# Substitutions in a nanobody modelled against an M67 family metallopeptidase

The starting design was a 119-residue nanobody (VHH) placed against an M67 family metallopeptidase from an Acidobacteriota bacterium. All structures and binding changes here were computed, not measured. Residues are numbered sequentially along each chain, without an antibody numbering scheme.

Target sequence: MGKVITIPNEINQDLIRQAEMESPKECCGLLGGNDGLVSSRYPLLNRAAIPETSYFAAPDELFRAIKLMRERGEELIAIYHSHPKTDPYPSRKDLDMAFYAQAVYLIISLKNDASARAFTIVSPKVSEVEIKII

Starting nanobody: QVQLVESGGGLVQPGGSLRLSCAASGSLFRYFNHGWYRQAPGEQRESVASMGYTGRTNYADSVKGRFTISRDNAKNTVALQMNSLKPEDTAVYYCHALLELLGSTLTYWGQGTQVTVSS

Folding the sequences together gives this model.
């Protein structure tokens, strides 16, 4: 049985809006929830030196997001970022940064129409995760 | 947020054993890389043992075969079993946790627990 991440339609639209508003910079953030069901989006400012092809969230802003996730009784469901000009598939840099075999990595692409794919990564192996919009 | 609290230090004779425990609080415990570091007076803090979130372990050469790091995700605890202790193991031992997320490294340290190996 394949892994599934379930995203409410309103959160899916917020992800696309964030990616579009930040383009040509990559956007990033976290999705929180329980049992594979997303209940909250935690957008984070991309503070990378070259934000068009990389992402970096400042430690203090990340701490605050994690604290709020804990206060809401949520677990980390996915780590997301956008590819404004490339396909929704992990780059080599994304593979090198994917430390957590159990984590879902969600990538939003704006290359053509907005689209998203999700993965688990045990480098160098990439396995697709089904996205269910409800 | 993560808070790290060590326990289990004390005075022991050479050849003896101690078990250090590190209790953590907060969410995301299962994503943390954990470690034990030690610092003797006048020396730099050095890594002793580490355990990645997947369970992969590494040990300093000076402790291999004598020390074992372990993790209990249900209790949010990390332990260091120290056997065949030597006077050279005398130090303050620190629990360490590290999370690498969105390009950032979040690092947490305990306050330390004294281990003294002396006859």
């Amino acid at each position: 049985m394949g892994k599934v991440i379930t995203i409410p339609n309103e959160i899916n639209q917020d992800l696309i809006r964030q990616a579009e508003m930040e383009s040509p910079k990559e956007c990033c953030g976290l999705l929180g929830g329980n049992d594979g069901l997303v209940s909250s989006r935690y957008p984070l400012l991309n503070r990378a030196a070259i934000p068009e092809t990389s992402y970096f969230a400042a430690p203090d802003e990340l701490f605050r997001a994690i604290k709020l996730m804990r206060e809401r009784g949520e677990e980390l469901i996915a780590i997301y970022h956008s590819h404004p000009k490339t396909d929704p598939y992990p780059s080599r840099k994304d593979l090198d940064m994917a430390f957590y075999a159990q984590a879902v990595y969600l990538i939003i692409s704006l290359k053509n129409d907005a689209s998203a794919r999700a993965f688990t990564i045990v480098s160098p192996k990439v396995s697709e995760v089904e996205i269910k919009i409800i | 947020q993560v808070q790290l609290v060590e326990s289990g230090g004390g005075l022991v004779q050479p050849g003896g054993s101690l078990r250090l425990s590190c209790a953590a609080s907060g969410s995301l415990f299962r994503y943390f890389n954990h470690g034990w570091y030690r610092q003797a007076p006048g020396e730099q803090r050095e890594s002793v043992a580490s355990m990645g979130y997947t369970g992969r372990t590494n040990y300093a050469d000076s402790v291999k075969g004598r020390f074992t790091i372990s993790r209990d995700n249900a209790k949010n605890t990390v332990a260091l079993q120290m056997n065949s202790l030597k006077p050279e193991d005398t130090a303050v031992y620190y629990c360490h946790a590290l999370l690498e997320l969105l390009g950032s490294t979040l690092t947490y340290w305990g306050q330390g627990t004294q281990v003294t190996v002396s006859s």

In the starting model, CDR3 covered a largely hydrophobic surface. Binder Leu101 lay against target Leu30, Leu62 and Ile79, while binder Leu102 met target Gly29, Leu30, Tyr55, Ala57 and Ile79. The backbone of target Ala57 formed hydrogen bonds with binder Ser104 and the Leu102 backbone. Binder Leu106 and Tyr108 rested on the target helix bearing Phe63.

Binder Tyr31, Tyr53, Leu99 and Glu100 gathered around the target loop containing Phe99 and Tyr100. In CDR1, Ser27 touched target Arg70, and Leu28 met target Ile66 and Leu76.

Each mutant was built on and compared with the parent, meaning the best design up to that point. Substitutions always refer to the binder.

## E100F+L106S

Scored against the target, E100F+L106S showed a large predicted loss of affinity. In the parent's CDR3, Glu100 lay against target Phe99, and Leu106 covered target Pro59, Leu62 and Phe63. The mutant could not be placed reliably. A small, polar serine may have left that helical patch uncovered, although the new phenylalanine could also have contributed. The starting design remained the parent.

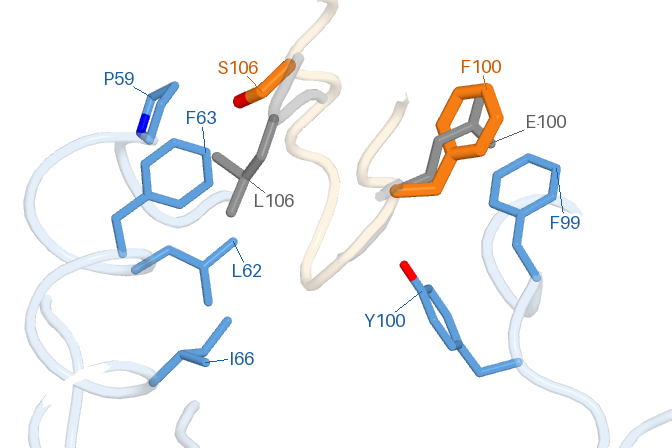
E100F+L106S near target Pro59, Leu62, Phe63, Phe99 and Tyr100, with old side chains in gray, new ones in orange and target residues in blue. These views use one predicted model apiece and draw its polar contacts as dashes; some don't hold up in repeat predictions, and the text doesn't count them.

## Y31E+L99D

The Y31E+L99D mutant appeared, in the model, to bind far less strongly than the parent. Tyr31 in CDR1 and Leu99 in CDR3 had both touched target Tyr100, with Tyr31 also reaching target Leu76. No dependable binding geometry emerged. Shedding water from two carboxylates beside these largely nonpolar residues would plausibly be costly. Neither substitution was kept.

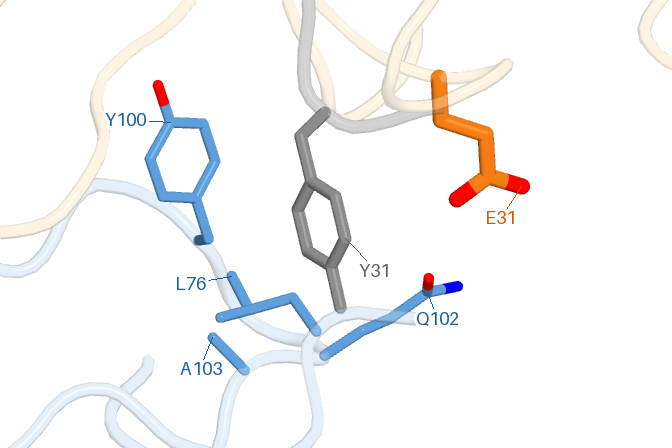
Y31E, with the mutant laid onto the earlier design's pose, near target Leu76, Tyr100, Gln102 and Ala103.

## Y31K+L101V

Y31K+L101V was predicted to disfavor binding. The mutant's position was uncertain, so its contacts could not be read. Lysine replaced the ring beside target Leu76 and Tyr100 with a charged chain, and valine shortened the CDR3 side chain that had reached target Leu30, Leu62 and Ile79. Either might have reduced hydrophobic burial, and the parent was retained.

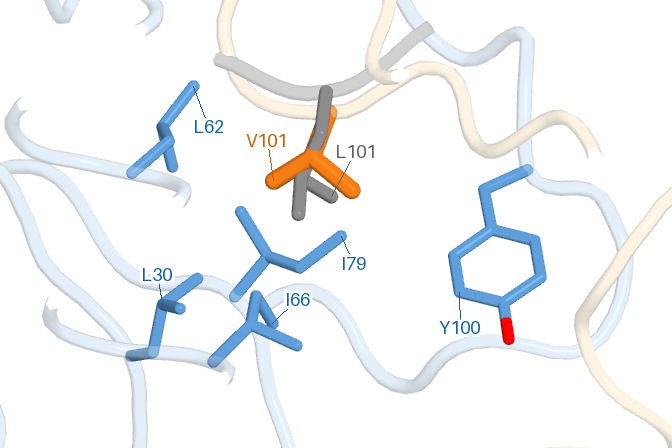
L101V near target Leu30, Leu62, Ile66, Ile79 and Tyr100.

## L28F+L106R

Set against the parent, L28F+L106R was a weaker predicted binder and was discarded. Leu28 had contacted target Ile66 and Leu76, but the mutant gave no trustworthy arrangement for comparison. Phenylalanine preserved hydrophobic character, whereas arginine brought a charge to the nonpolar patch at target Pro59, Leu62 and Phe63. That made L106R the likelier, though unproven, cause.

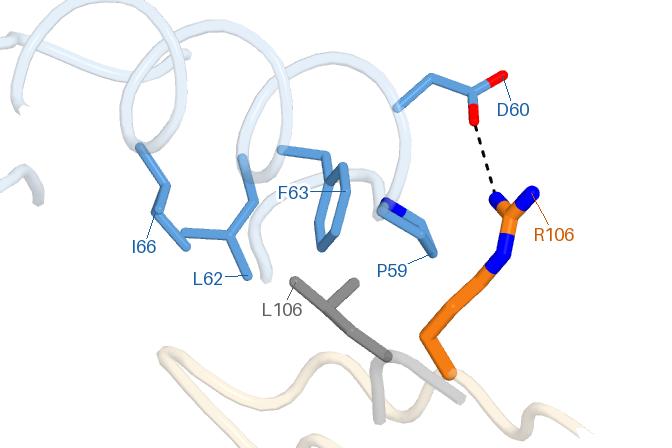
L106R near target Pro59, Asp60, Leu62, Phe63 and Ile66.

## R30S+E100M

Put simply, R30S+E100M tightened predicted binding. Arg30 in CDR1 had only grazed target Glu75, Leu76 and Gln102, and Ser30 kept just a faint contact with Gln102. Met100, like the glutamate, lay against target Phe99 and hydrogen-bonded through its backbone to target Tyr100, from which binder Leu99 drew back. These contacts did not explain the gain, although an uncharged methionine may suit the Phe99 ring better. The pair was carried forward, with the credit unresolved.

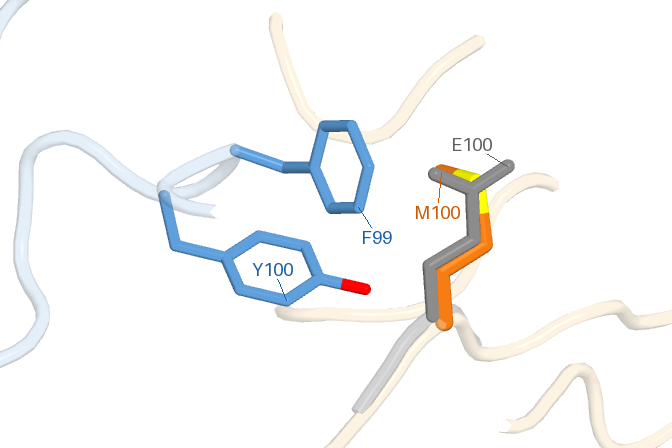
E100M near target Phe99 and Tyr100.

## Y31L

Introducing Y31L brought a decline in computed binding. The parent's tyrosine lay against target Leu76, Tyr100 and Gln102. Leucine kept Leu76, reached target Ile66 and made a backbone hydrogen bond to target Tyr100, but no longer nestled against Tyr100 or Gln102. This single substitution suggested that the broad aromatic ring offered more than hydrophobicity alone. Tyr31 was retained.

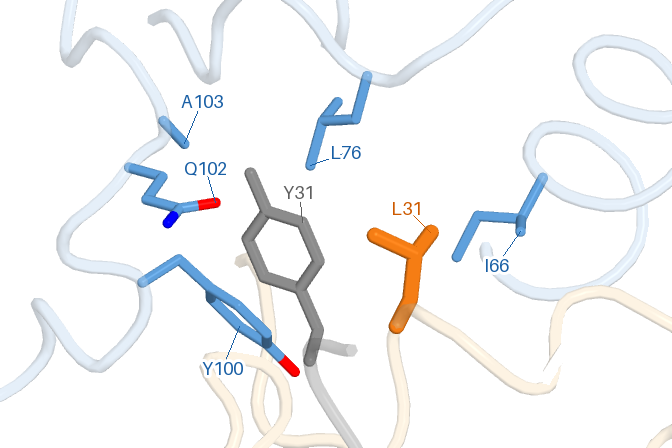
Y31L near target Ile66, Leu76, Tyr100, Gln102 and Ala103.

## S27D+L106I

When scored against the target, S27D+L106I lost predicted affinity. Asp27 formed a salt bridge with target Arg70 but gave up the serine's hydrogen bond to the target Glu74 backbone. Ile106 kept target Phe63 while losing Pro59 and Leu62, perhaps because isoleucine branches closer to the backbone. The salt bridge apparently could not offset these losses, and the pair was dropped.

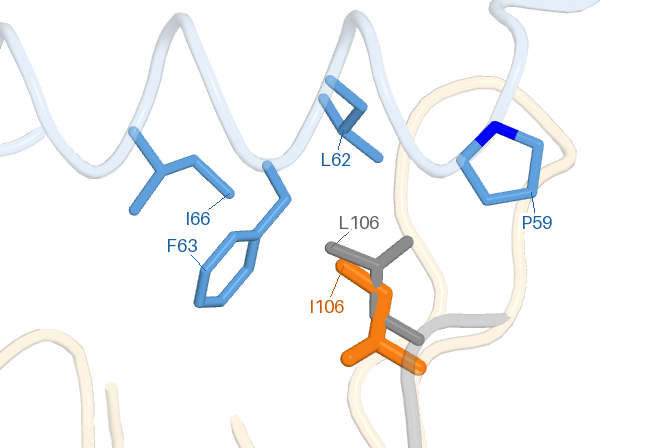
L106I near target Pro59, Leu62, Phe63 and Ile66.

## Y31R+M100V

The model suggested that Y31R+M100V bound much less strongly than the parent, which stayed in place. Its orientation on the target was unresolved. Arginine removed the ring adjoining target Leu76, Tyr100 and Gln102, while valine offered less reach toward target Phe99. The outcome fitted a preference for tyrosine at binder position 31 without isolating it.

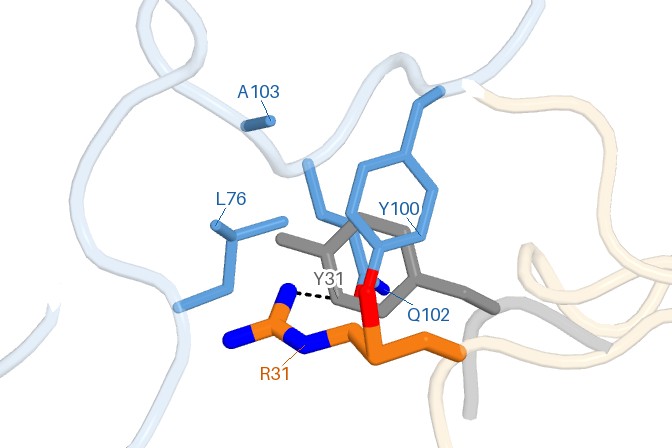
Y31R near target Leu76, Tyr100, Gln102 and Ala103.

## L99F+L102Y

Within CDR3, L99F+L102Y disfavored modelled binding. Binder Phe99 pressed against target Ile66 and Tyr100, which leucine had only brushed. Tyr102 lost target Leu30, gained Cys28 and Leu44, and hydrogen-bonded to the target backbone at Gly29 and Tyr80. Binder Ser27 also slipped off target Arg70. The added contacts did not account for the decline, though either ring might have strained the loop. Both substitutions were set aside.

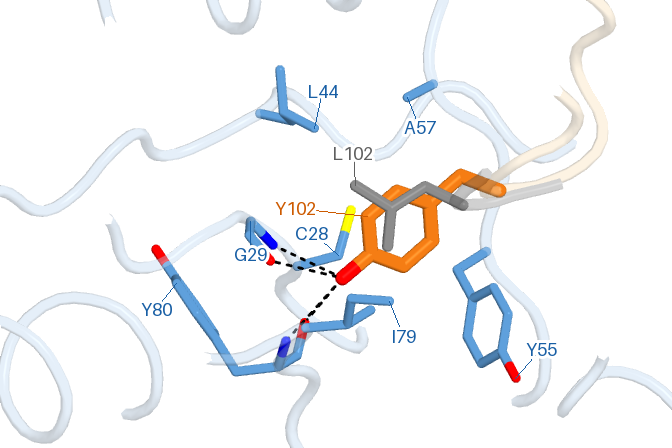
L102Y near target Cys28, Gly29, Leu44, Tyr55, Ala57, Ile79 and Tyr80.

## S27E+M100Y

Relative to the parent, S27E+M100Y was a weaker binder by prediction. Glu27 lost the serine's contacts with target Arg70 and Glu74 and merely skimmed target Glu75, a like charge. The new binder tyrosine lay against both target Phe99 and Tyr100, and binder Leu101 gained target Ile66. The CDR1 losses may have outweighed these additions. The parent was unchanged.

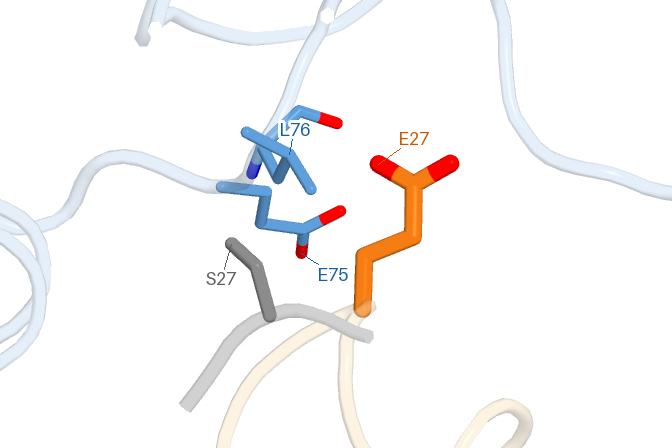
S27E near target Glu75 and Leu76, with the old binder laid onto the new pose.

## L102F

In short, L102F left predicted binding about as it was. Phenylalanine preserved the leucine's contacts, including the backbone hydrogen bond with target Ala57, and added target Cys28, Leu44 and Leu62. The pocket thus seemed to have spare room, but fitting a rigid ring may have cost as much as it returned. The substitution was not adopted.

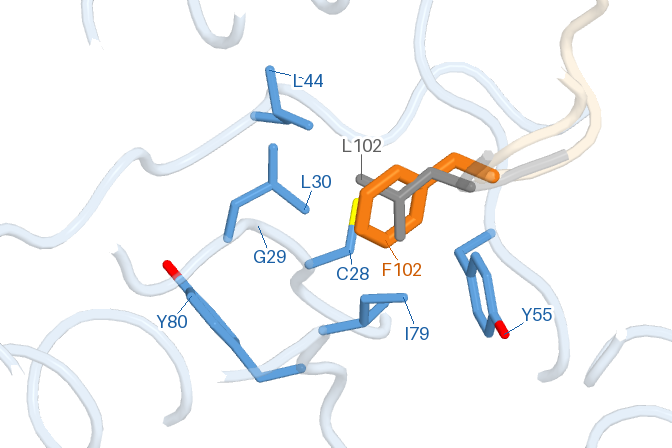
L102F near target Cys28, Gly29, Leu30, Leu44, Tyr55, Ile79 and Tyr80.

## Y53W+L101F

Introducing Y53W+L101F produced a steep decline in predicted binding, and no credible complex was obtained. Tyr53 in CDR2 had lain against target Phe99 and Tyr100 and hydrogen-bonded to the Phe99 backbone. Tryptophan lacked its hydroxyl, while phenylalanine may have crowded the Leu101 site among target Leu30, Leu62 and Ile79. Neither was kept.

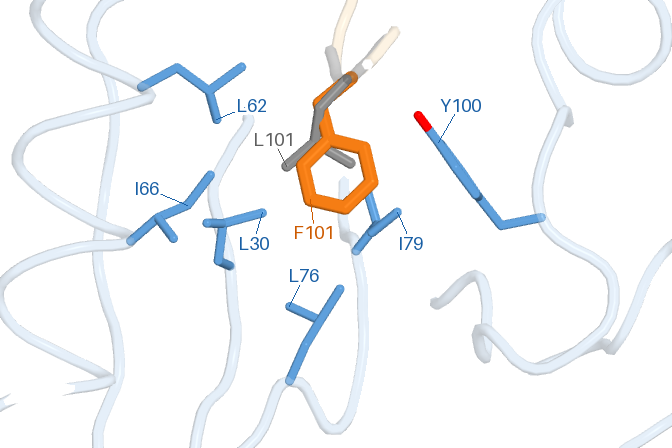
L101F near target Leu30, Leu62, Ile66, Leu76, Ile79 and Tyr100.

## G26A

Scoring G26A against the target gave essentially no change in predicted affinity. Gly26 in CDR1 had only a marginal contact with target Arg70, and alanine made no persistent one. This position probably contributed little to the interface, and glycine was retained.

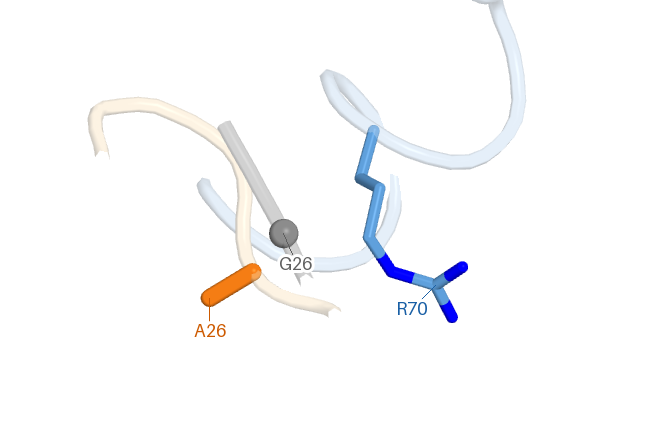
G26A near target Arg70.

## L102M

The L102M mutant seemed, by computation, to bind more strongly than the parent. Methionine kept the leucine's contacts and extended to target Cys28, Leu44 and Leu62. Binder Ser25 and Ser27 also gained hydrogen bonds to target Arg70. Since phenylalanine had reached the same pocket residues without benefit, the advantage may have come from a flexible, unbranched chain fitting with less strain. This mutant became the parent.

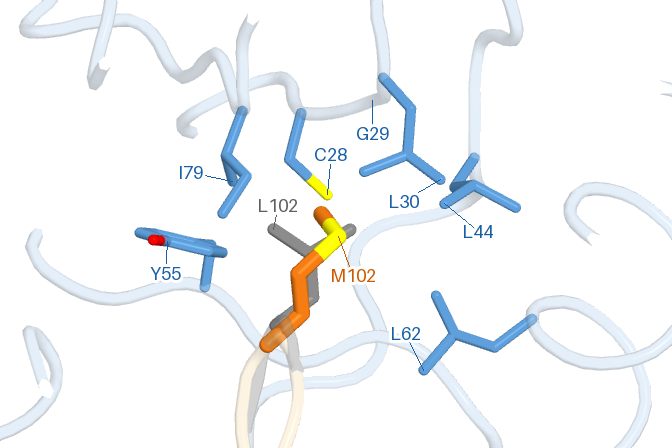
L102M near target Cys28, Gly29, Leu30, Leu44, Tyr55, Leu62 and Ile79.

## L28F+Y108W

L28F+Y108W favored binding in the model and was carried forward. Phe28 kept target Ile66 and Leu76 and added Met69, while Trp108, like the tyrosine, rested on target Phe63. The gain came despite binder Ser25 and Ser27 losing their bonds to target Arg70. Broader hydrophobic coverage by either ring could explain it. The result also supported arginine as the liability in L28F+L106R.

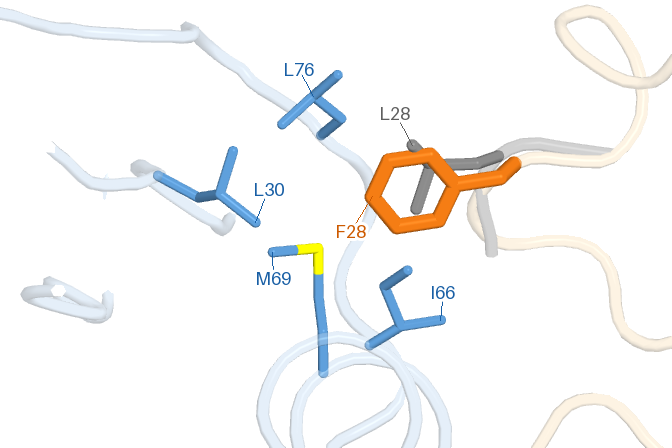
L28F near target Leu30, Ile66, Met69 and Leu76.

## L99F

Compared with the parent, L99F was a far weaker predicted binder and was rejected. Phenylalanine again turned light contacts with target Ile66 and Tyr100 into close ones. Binder Tyr53 gained hydrogen bonds to the target Phe99 and Tyr100 backbone, while binder Ser27 lost its bond to target Glu74. The contacts explained so large a drop poorly, but crowding by the ring would fit both this result and L99F+L102Y.

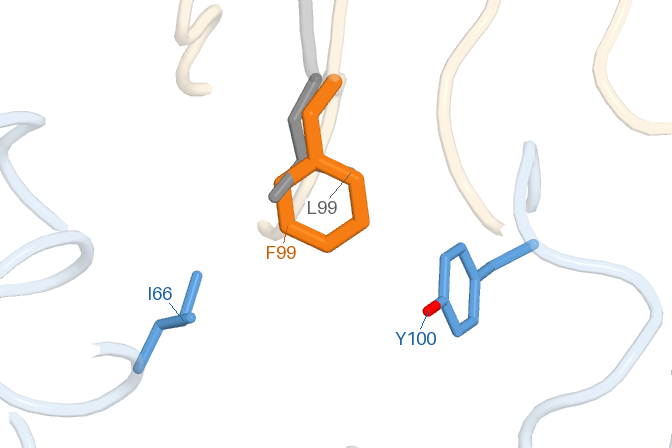
L99F near target Ile66 and Tyr100.

## L101M+G103Y

Simply put, L101M+G103Y greatly loosened predicted binding. Met101 kept target Ile79 but traded Leu30 and Leu62 for Leu76 and Tyr100. Gly103 had scarcely reached target Phe56 and Met97, whereas tyrosine lay against both, plus target Tyr55 and Lys93. Displacement from the leucine's site, or loss of glycine's backbone freedom, may have outweighed the added surface. The parent was kept.

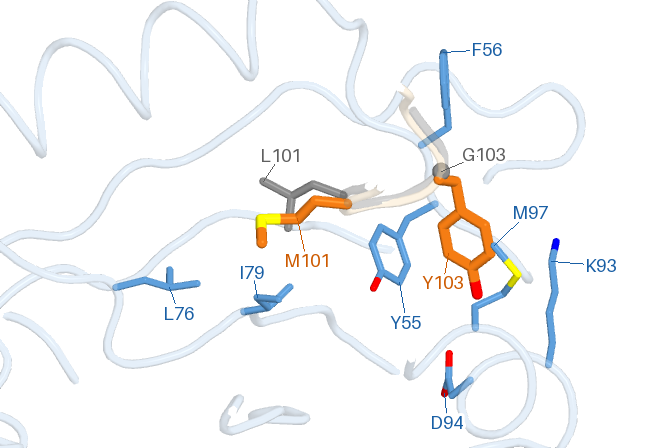
L101M+G103Y near target Tyr55, Phe56, Leu76, Ile79, Lys93, Asp94 and Met97.

## Final design

The best design overall carried L28F+R30S+E100M+L102M+Y108W. It was predicted to bind far better than the starting nanobody, with a confidently modelled interface.

Final nanobody: QVQLVESGGGLVQPGGSLRLSCAASGSFFSYFNHGWYRQAPGEQRESVASMGYTGRTNYADSVKGRFTISRDNAKNTVALQMNSLKPEDTAVYYCHALLMLMGSTLTWWGQGTQVTVSS

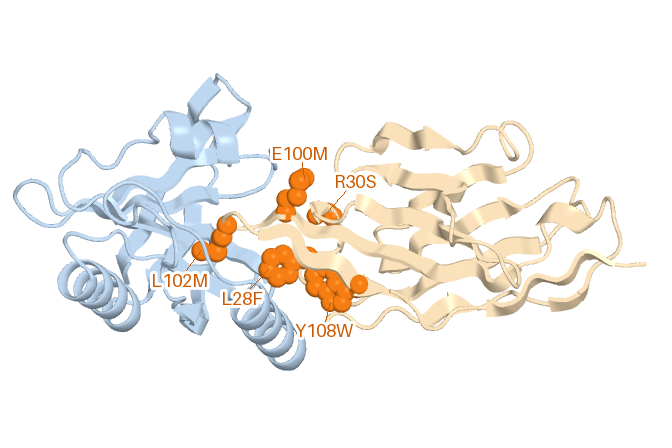
The whole final complex, with the target in pale blue, the binder in pale orange and side chains that differ from the start as orange spheres.

## What the predictions favored

The predictions favored a hydrophobic CDR3 secured by hydrogen bonds to target Ala57 and Tyr100. At binder position 102, flexible methionine best suited the pocket lined by target Cys28, Leu30, Leu44, Tyr55 and Ile79. Leucine remained preferred at binder position 101, against target Leu30, Leu62 and Ile79, and at 106, against target Pro59, Leu62 and Phe63, although alternatives were tested only in pairs.

Around this core, the models favored binder Tyr31 beside target Leu76 and Tyr100, and retained binder Tyr53 and Met100 against target Phe99. Large aromatics at binder positions 28 and 108 together suited the helix bearing target Phe63, Ile66 and Met69. Small serines sufficed at binder positions 27 and 30.

The predictions argued against phenylalanine at binder position 99 and replacement of Tyr31. Less directly, they disfavored charges facing the hydrophobic patches, acidic residues at binder position 27 and bulk at 103. Extra contacts or hydrogen bonds alone did not ensure stronger predicted binding.